# Reshaping an antibody Fv against a DUF7352 domain-containing protein

The target is a DUF7352 domain-containing protein from Pseudomonadota: MRIWKFPLVVTDRQSVLMPAGANLLDVQMQGDECCLWALCDEKAPLSTRHLAMYGTGNPMPDNPGKYVATFQMRGGSLVFHAFESPDLTYTGH

The starting Fv, numbered sequentially along each chain, is: VH: EVQLVESGGGLVQPGGSLRLSCAASEFNFGKSLPSWVRQAPGKGLEWVSVIWGAIYTYYADSVKGRFTISRDSSKNTLYLQMNSLRAEDTAVYYCARLDIETQKTYWGQGTLVTVSS VL: DIQMTQPPSPLFASVGDRVTITCRASQSVGHNLAWYQQKPGKAPKLLIYKALLLDSGVPSRFSGSGSETEFTLTISSLQPDDFATYYCQQAAEIRQTFGQGTKVEIK

The two are predicted to dock like this:
């Protein structure tokens, strides 16, 4: 088991290839890079995980999935909340 | 520092076999997707095979059943066993390694495989 | 498999031009798309990953855009070193297929 860092884009929805069953720990800005940390079993097969990001005050879906983290950009003027989405193809607003 | 060096290419008759090797100073098999990518003369890049961990292997449909990807972590070496070779398998074969954590890809220089009578 | 399609080659351009290269996926790949540059006799070089992110050391005149099924690589002001072939590759799943490439040639 090891903690791995995965690059993210700041966007509504994305998917990340990682070891199956990984425990998502946090999302933070590291300089200008948005990063996801996860506790990974490097012996597990790879699978795809799905994330959604919501700005503070934006409408939320009824089932946003499991909360992962809140992170800030531009000195705190932009705040986003990352969730693990249940749906690969969600392209909502 | 990662350098990937392919070897084992050459001329072979149709129906023959070759084993390609890709040596690295460190492969980090637990954090990477070691893979083979080929490029036929004057053509584009074609993904061929990838290995995840020790036992999860994946192949392009065009090579499935004929090619076998494997690794030897004690030697930091990736292999591609190519059997029942066909003329359409003629290509430069690249060893590539995607680092899952950094999303960077490292490429070797390629090794030429020619399948011809 | 996910099929990746690039426009017909070659694309003719002059130094200083704004060059755009497109790539389409047969199904959604989210933002899991990479762009590579390849010069004759050389291995491909990573330019863009996650559709939008510039690899370290890549000149800022290169940029990526798009998501899901439609993607664009842009060179804001073409330089002599940029005459090469450009490939997209999806990274949404383990079977990471390539587009057929777009060659940028001198006009």
């Amino acid at each position: 088991m090891r903690i791995w860092k995965f690059p993210l884009v700041v966007t509504d929805r994305q998917s990340v290839l990682m070891p199956a069953g990984a425990n998502l720990l946090d999302v933070q800005m590291q300089g200008d890079e948005c990063c996801l940390w996860a506790l990974c079993d490097e012996k597990a097969p790879l699978s795809t995980r799905h994330l959604a990001m919501y700005g503070t005050g934006n409408p939320m879906p009824d089932n946003p999935g499991k909360y992962v983290a809140t992170f800030q950009m531009r000195g705190g003027s932009l705040v986003f909340h990352a969730f693990e989405s249940p749906d690969l193809t969600y392209t909502g607003h | 520092e990662v350098q990937l060096v392919e070897s084992g290419g050459g001329l072979v008759q149709p129906g023959g076999s070759l084993r390609l090797s890709c040596a690295a100073s460190e492969f980090n098999f637990g954090k990477s997707l070691p893979s083979w990518v080929r490029q036929a003369p004057g053509k584009g890049l074609e993904w061929v095979s990838v290995i995840w961990g020790a036992i999860y292997t994946y192949y392009a449909d065009s090579v499935k059943g004929r090619f076998t990807i494997s690794r030897d972590s004690s030697k930091n070496t990736l292999y591609l066993q190519m059997n029942s070779l066909r003329a359409e398998d003629t290509a430069v074969y690249y060893c590539a390694r995607l680092d899952i954590e950094t999303q960077k890809t490292y490429w070797g220089q390629g090794t030429l495989v020619t399948v011809s009578s | 498999d996910i099929q990746m399609t690039q426009p017909p080659s070659p694309l003719f351009a002059s130094v200083g031009d704004r060059v755009t290269i497109t790539c389409r996926a047969s199904q959604s790949v989210g933002h899991n798309l990479a762009w590579y540059q390849q010069k004759p006799g050389k291995a491909p070089k990573l330019l863009i990953y996650k559709a939008l992110l510039l690899d370290s050391g890549v000149p800022s005149r290169f940029s990526g855009s798009g998501s899901e099924t439609e993607f664009t690589l842009t060179i804001s002001s073409l330089q002599p070193d940029d005459f090469a072939t450009y490939y997209c590759q999806q990274a949404a799943e383990i079977r990471q297929t390539f587009g057929q490439g777009t060659k940028v040639e001198i006009k």

Every structure and every effect on binding described here comes from computation, not experiment.

## Lysine in place of VH Gly30, phenylalanine in place of VH Leu33, leucine in place of VH Gln103

VH Gly30 grazes the target's Trp4 and Glu42, VH Leu33 rests on its Leu46, and VH Gln103 on its Pro7. In which direction do these swaps push predicted binding?

Downward, so the starting design remains the incumbent. The lysine reaches target Glu42, the phenylalanine adds Leu17, and the leucine keeps Pro7. These contacts do not explain the loss.

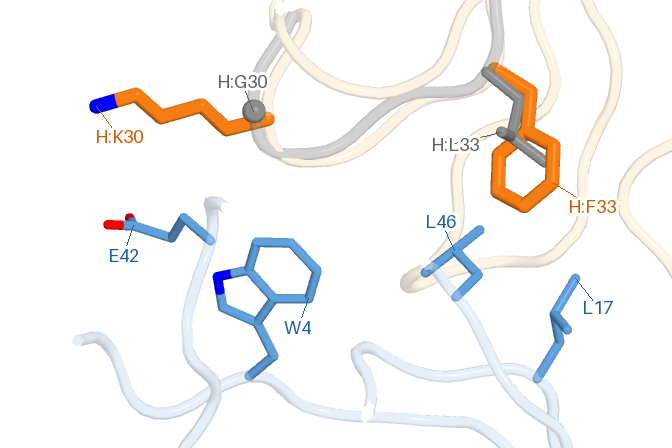
Phenylalanine in place of VH Leu33 and lysine in place of VH Gly30 (old side chains gray, new orange), with target Trp4, Leu17, Glu42 and Leu46 (blue). In every panel, a dashed line is a polar contact in that particular model; only those that persist from model to model count as bonds in the text.

## Alanine in place of VH Tyr56, threonine in place of VL Leu53, tyrosine in place of VL Glu93

VH Tyr56 lies against target Pro45, VL Leu53 against Val9, and VL Glu93 brushes Leu17. Is modelled binding diminished in this variant?

Yes, severely, and it is dropped. No reliable bound arrangement emerges. Shrinking the side chains over Pro45 and Val9 may cost hydrophobic contact, but no swap can be singled out.

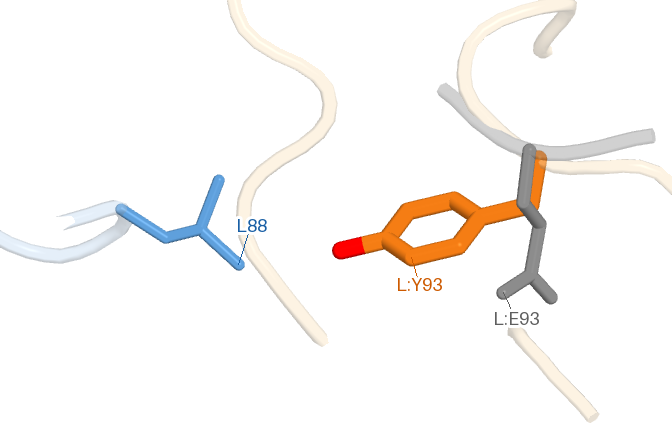
Tyrosine in place of VL Glu93, overlaid on the earlier pose, with target Leu88.

## Arginine in place of VL Leu53

VL Leu53 covers target Val9. Should we expect this variant to bind worse than the incumbent?

No, about the same, and leucine stays. Arginine forms a salt bridge with target Glu33 and a hydrogen bond to the Leu8 backbone. Those polar gains may just offset losses, including the leucine's packing.

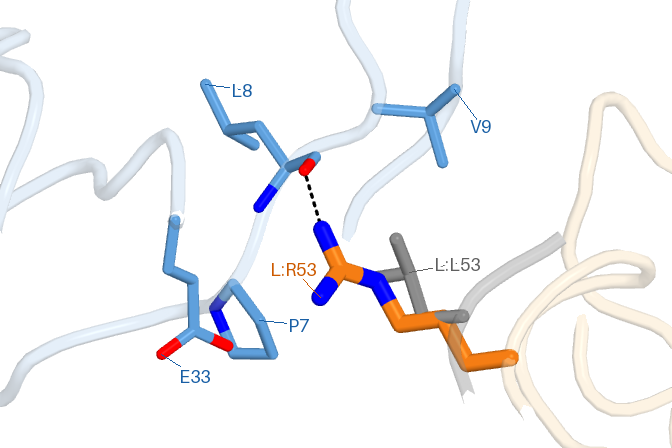
Arginine in place of VL Leu53, with target Pro7, Leu8, Val9 and Glu33.

## Asparagine in place of VH Trp52, tryptophan in place of VH Tyr56

VH Trp52 touches target Trp4, Pro45 and Leu46 and hydrogen-bonds to the Ala44 backbone, while VH Tyr56 shares Pro45. Do these swaps strengthen the predicted hold?

No, it stays roughly where it was, and neither is kept. The binder shifts, with both new residues on target Pro45 and asparagine bonding to the Leu46 backbone, which may compensate for its smaller size.

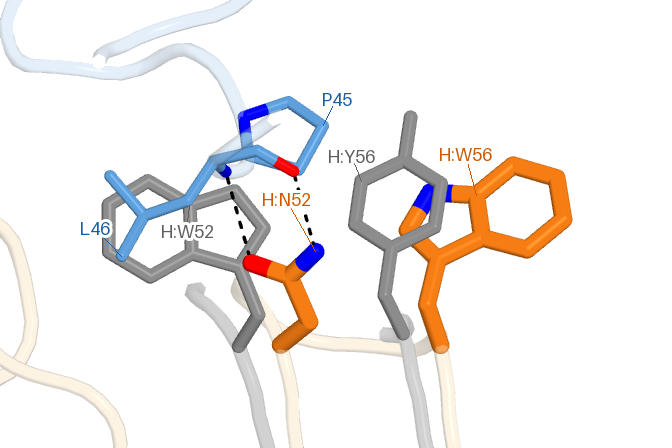
Asparagine in place of VH Trp52 and tryptophan in place of VH Tyr56 by target Pro45 and Leu46, with the old binder overlaid on the new pose.

## Tyrosine in place of VL Ala92

VL Ala92 hydrogen-bonds through its backbone to target Thr48. Would this variant be expected to bind less well?

No, better, and it becomes the incumbent. Tyrosine keeps that bond and settles against target Ser15, Thr48 and His50. Its ring probably covers strand surface that a methyl group cannot reach.

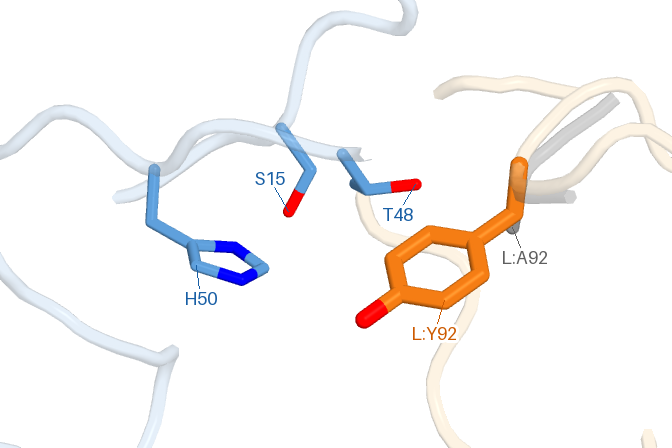
Tyrosine in place of VL Ala92, with target Ser15, Thr48 and His50.

## Aspartate in place of VH Ser32, asparagine in place of VL His31, threonine in place of VL Glu93

VH Ser32 has no lasting contact, VL His31 sits on target Val9 and Thr11, and VL Glu93 skims Leu17 and Thr48. Is this variant likely to gain or lose affinity?

It is predicted to lose a great deal and is discarded. It cannot be placed dependably on the target, so losing the histidine ring is only one possible cause.

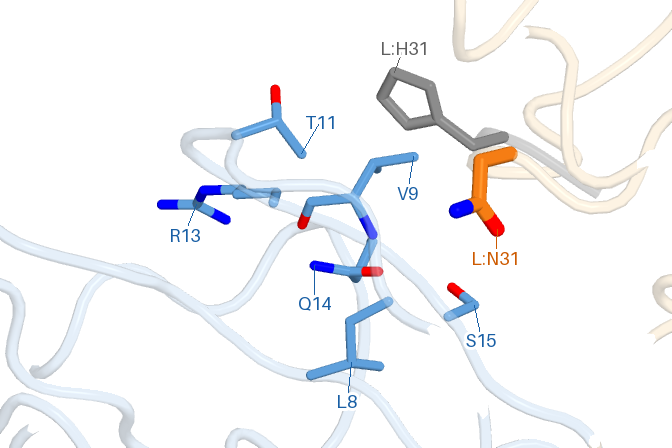
Asparagine in place of VL His31, overlaid on the earlier pose, near target Val9, Thr11 and Arg13.

## Threonine in place of VH Gly30, arginine in place of VL Tyr92

VH Gly30 grazes target Trp4 and Glu42, while VL Tyr92 covers Ser15, Thr48 and His50. Which way does computed binding move?

Downward, so the incumbent stands. Threonine adds no contact, and arginine keeps only target Thr48. Losing the ring's broad packing is plausibly responsible, though the swaps are not separated.

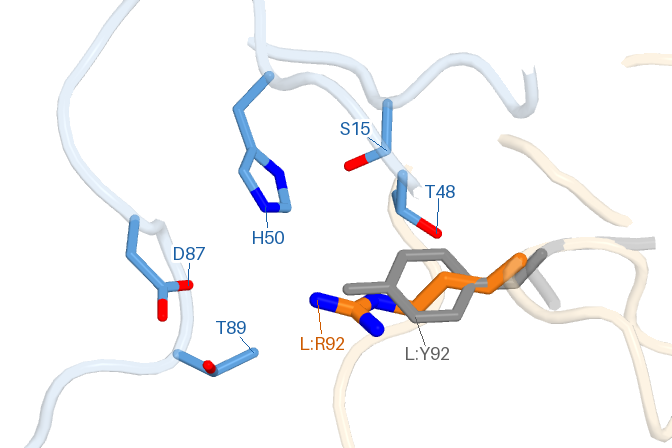
Arginine in place of VL Tyr92, near target Ser15, Thr48 and His50.

## Methionine in place of VH Leu98, threonine in place of VL Gly30

Neither old residue touches the target consistently. Is predicted binding diminished?

No, it is enhanced, and both swaps carry forward. Threonine nestles against target Arg13, Gln14 and Ser15, hydrogen-bonding to the serine's backbone and side chain. Methionine only brushes target Leu17, so threonine seems the likelier contributor, although neither is tested alone.

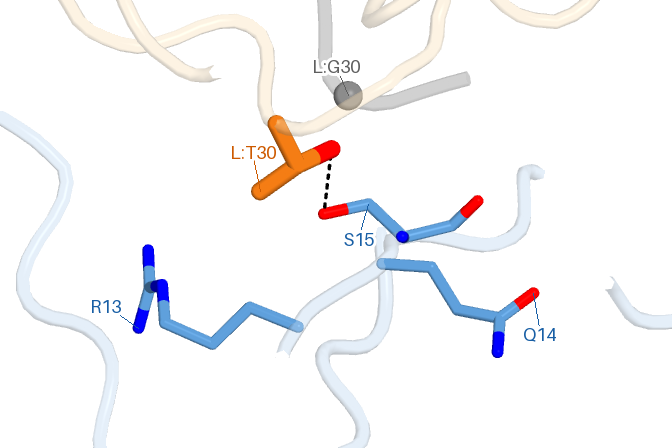
Threonine in place of VL Gly30, with target Arg13, Gln14 and Ser15.

## Serine in place of VH Phe29, valine in place of VH Ile100, proline in place of VL Ile94

VH Phe29 makes no stable contact, and both isoleucines lean on target Leu46. Should this variant bind worse than the incumbent?

No, it is predicted to bind better, and all three swaps are kept. Valine and proline retain target Leu46, and valine adds Trp4. Neighbouring VH Glu101 gains target Trp4 and a bond to the Lys5 backbone, suggesting that the combination seats this VH loop better.

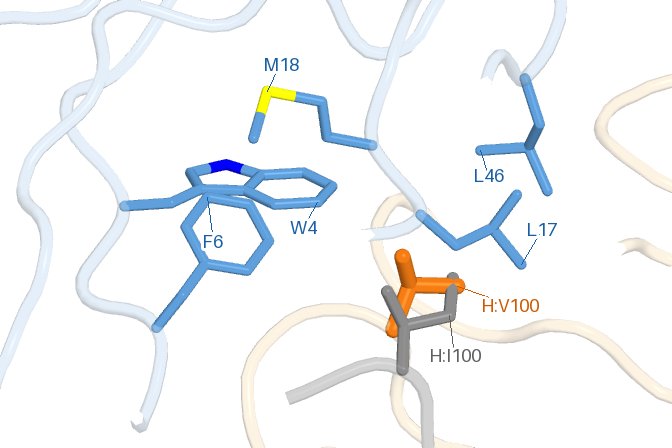
Valine in place of VH Ile100, near target Trp4, Phe6 and Leu46.

## Aspartate in place of VH Thr102

VH Thr102 scarcely reaches target Pro7. Does this swap strengthen the modelled grip?

No, it is about unchanged, and threonine stays. Aspartate is equally peripheral, probably leaving its charge in water, although VH Gln103 gains a bond to the target's Leu17 backbone.

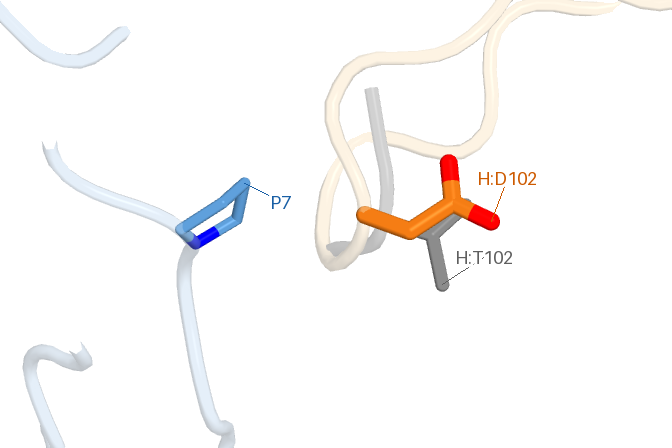
Aspartate in place of VH Thr102, with target Pro7.

## Lysine in place of VH Gly53, aspartate in place of VH Thr102

VH Gly53 has no regular target partner, and VH Thr102 skims target Pro7. Would this variant be expected to bind less well?

Yes, far less well, and it is set aside. Lysine meets target Glu42 and bonds to its backbone, while aspartate rests on Pro7. Since aspartate alone is neutral, suspicion falls on lysine, despite its new contacts.

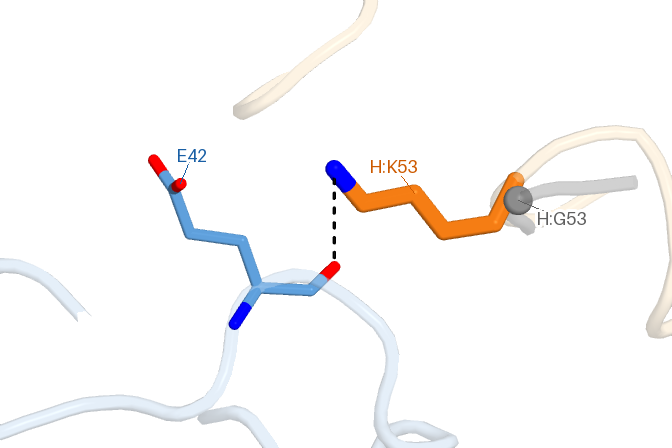
Lysine in place of VH Gly53, with target Glu42.

## Tyrosine in place of VH Glu101

VH Glu101 lies along target Trp4 and Lys5, bonding to the latter's backbone. Is affinity likely to rise or fall?

It is predicted to fall sharply, so glutamate stays. Tyrosine trades those contacts for target Phe6, while VH Val100 loses Trp4 and VH Gln103 loses Pro7. The bulky ring probably unseats the loop, and removing a negative charge near target Lys5 may also hurt.

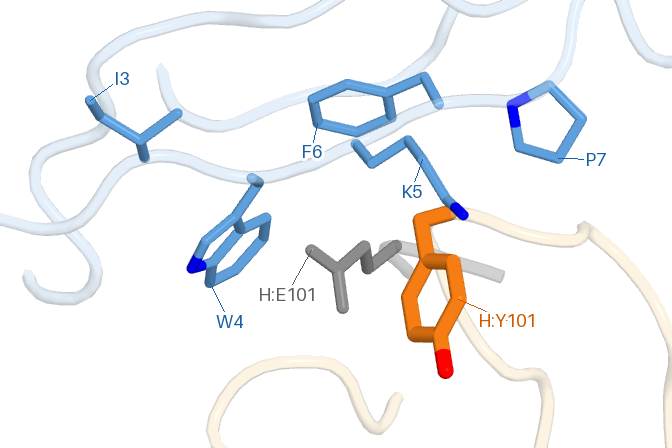
Tyrosine in place of VH Glu101, with target Ile3 through Pro7.

## Lysine in place of VH Gly53, glutamate in place of VL Asp55

Neither old residue holds a steady contact. Where do these swaps push predicted binding?

Steeply downward, and the incumbent remains. Lysine again engages target Glu42, while glutamate finds no partner. Both variants with this lysine fare badly, which suggests that the loop needs glycine's small size or backbone freedom.

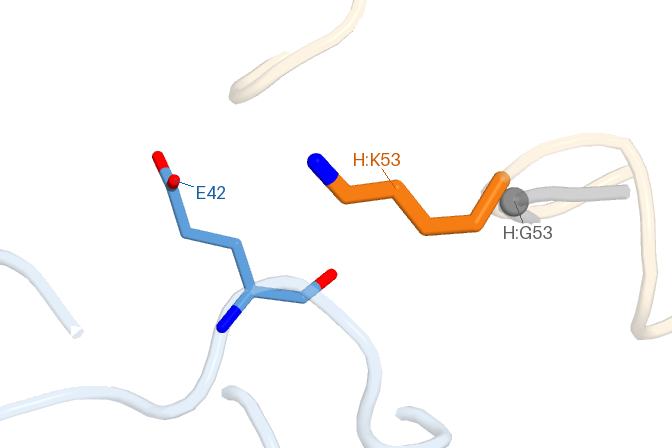
Lysine in place of VH Gly53, beside target Glu42.

## Glutamate in place of VL Arg95

VL Arg95 has no persistent target contact. Does reversing its charge diminish computed binding?

No, binding is about level, and the swap is not adopted. Glutamate merely grazes target Tyr90, so charge here probably matters little.

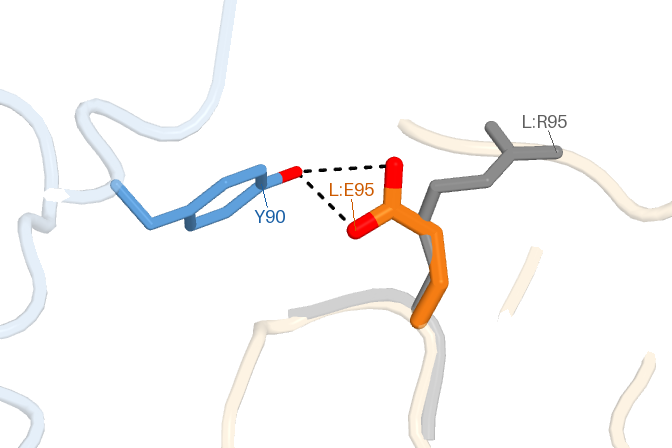
Glutamate in place of VL Arg95, with target Tyr90.

## Threonine in place of VH Tyr56, aspartate in place of VH Thr102, methionine in place of VL Ala91

VH Tyr56 rests on target Pro45, while VH Thr102 and VL Ala91 brush Pro7 and Leu17 respectively. Should we expect worse binding than the incumbent's?

No, about the same, and none of the swaps is kept. Threonine lets go of target Pro45, and the other two remain marginal. New contacts from VH Met98 and VH Gln103 to target Leu17 may compensate.

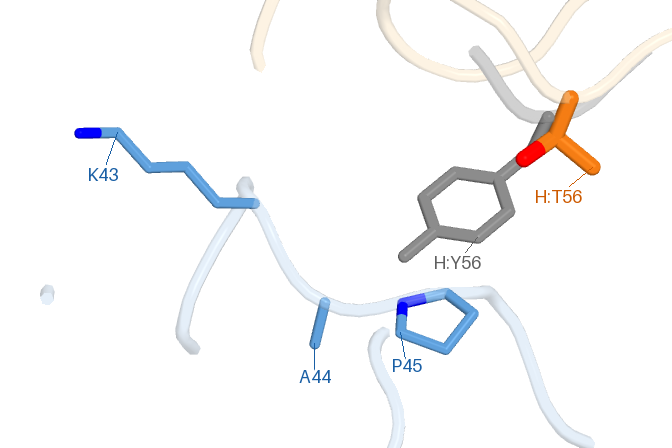
Threonine in place of VH Tyr56, with target Lys43, Ala44 and Pro45.

## What this target wants from a binder

The best design, predicted to bind far better than the start, carries VH Ser29, Met98 and Val100 with VL Thr30, Tyr92 and Pro94: VH: EVQLVESGGGLVQPGGSLRLSCAASEFNSGKSLPSWVRQAPGKGLEWVSVIWGAIYTYYADSVKGRFTISRDSSKNTLYLQMNSLRAEDTAVYYCARMDVETQKTYWGQGTLVTVSS VL: DIQMTQPPSPLFASVGDRVTITCRASQSVTHNLAWYQQKPGKAPKLLIYKALLLDSGVPSRFSGSGSETEFTLTISSLQPDDFATYYCQQAYEPRQTFGQGTKVEIK

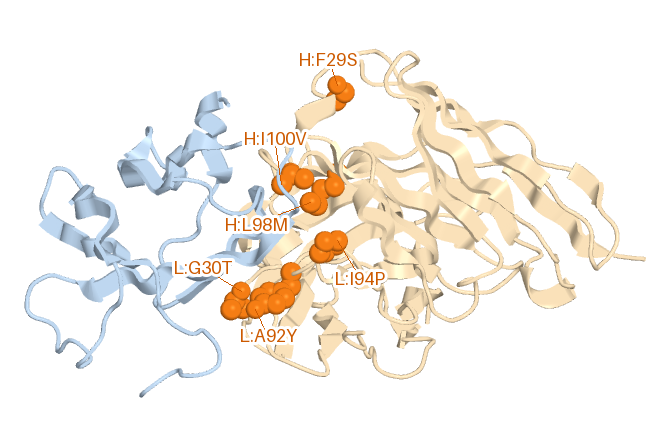
The final complex, with the target pale blue, the binder pale orange and changed side chains as orange spheres.

In VL, the predictions favor an aromatic ring at 92 across target Ser15, Thr48 and His50, the only gain traced to a single swap. They also appear to favor a small hydrogen-bonding side chain at VL 30 beside target Ser15, with VL His31 and the nearby leucines retained over target Val9.

In VH, they favor glutamate at 101 against target Trp4 and Lys5, and glycine at 53. Compact hydrophobic residues at VH 33, VH 100 and VL 94 seem to suit target Leu46, though that evidence comes from combined swaps. VH 56, VH 102, VL 53 and VL 95 tolerate some change without gain.

The predictions argue against tyrosine at VH 101, lysine at VH 53 and giving up the ring at VL 92. Extra contacts alone are a poor guide, since several variants gain them and still lose predicted affinity.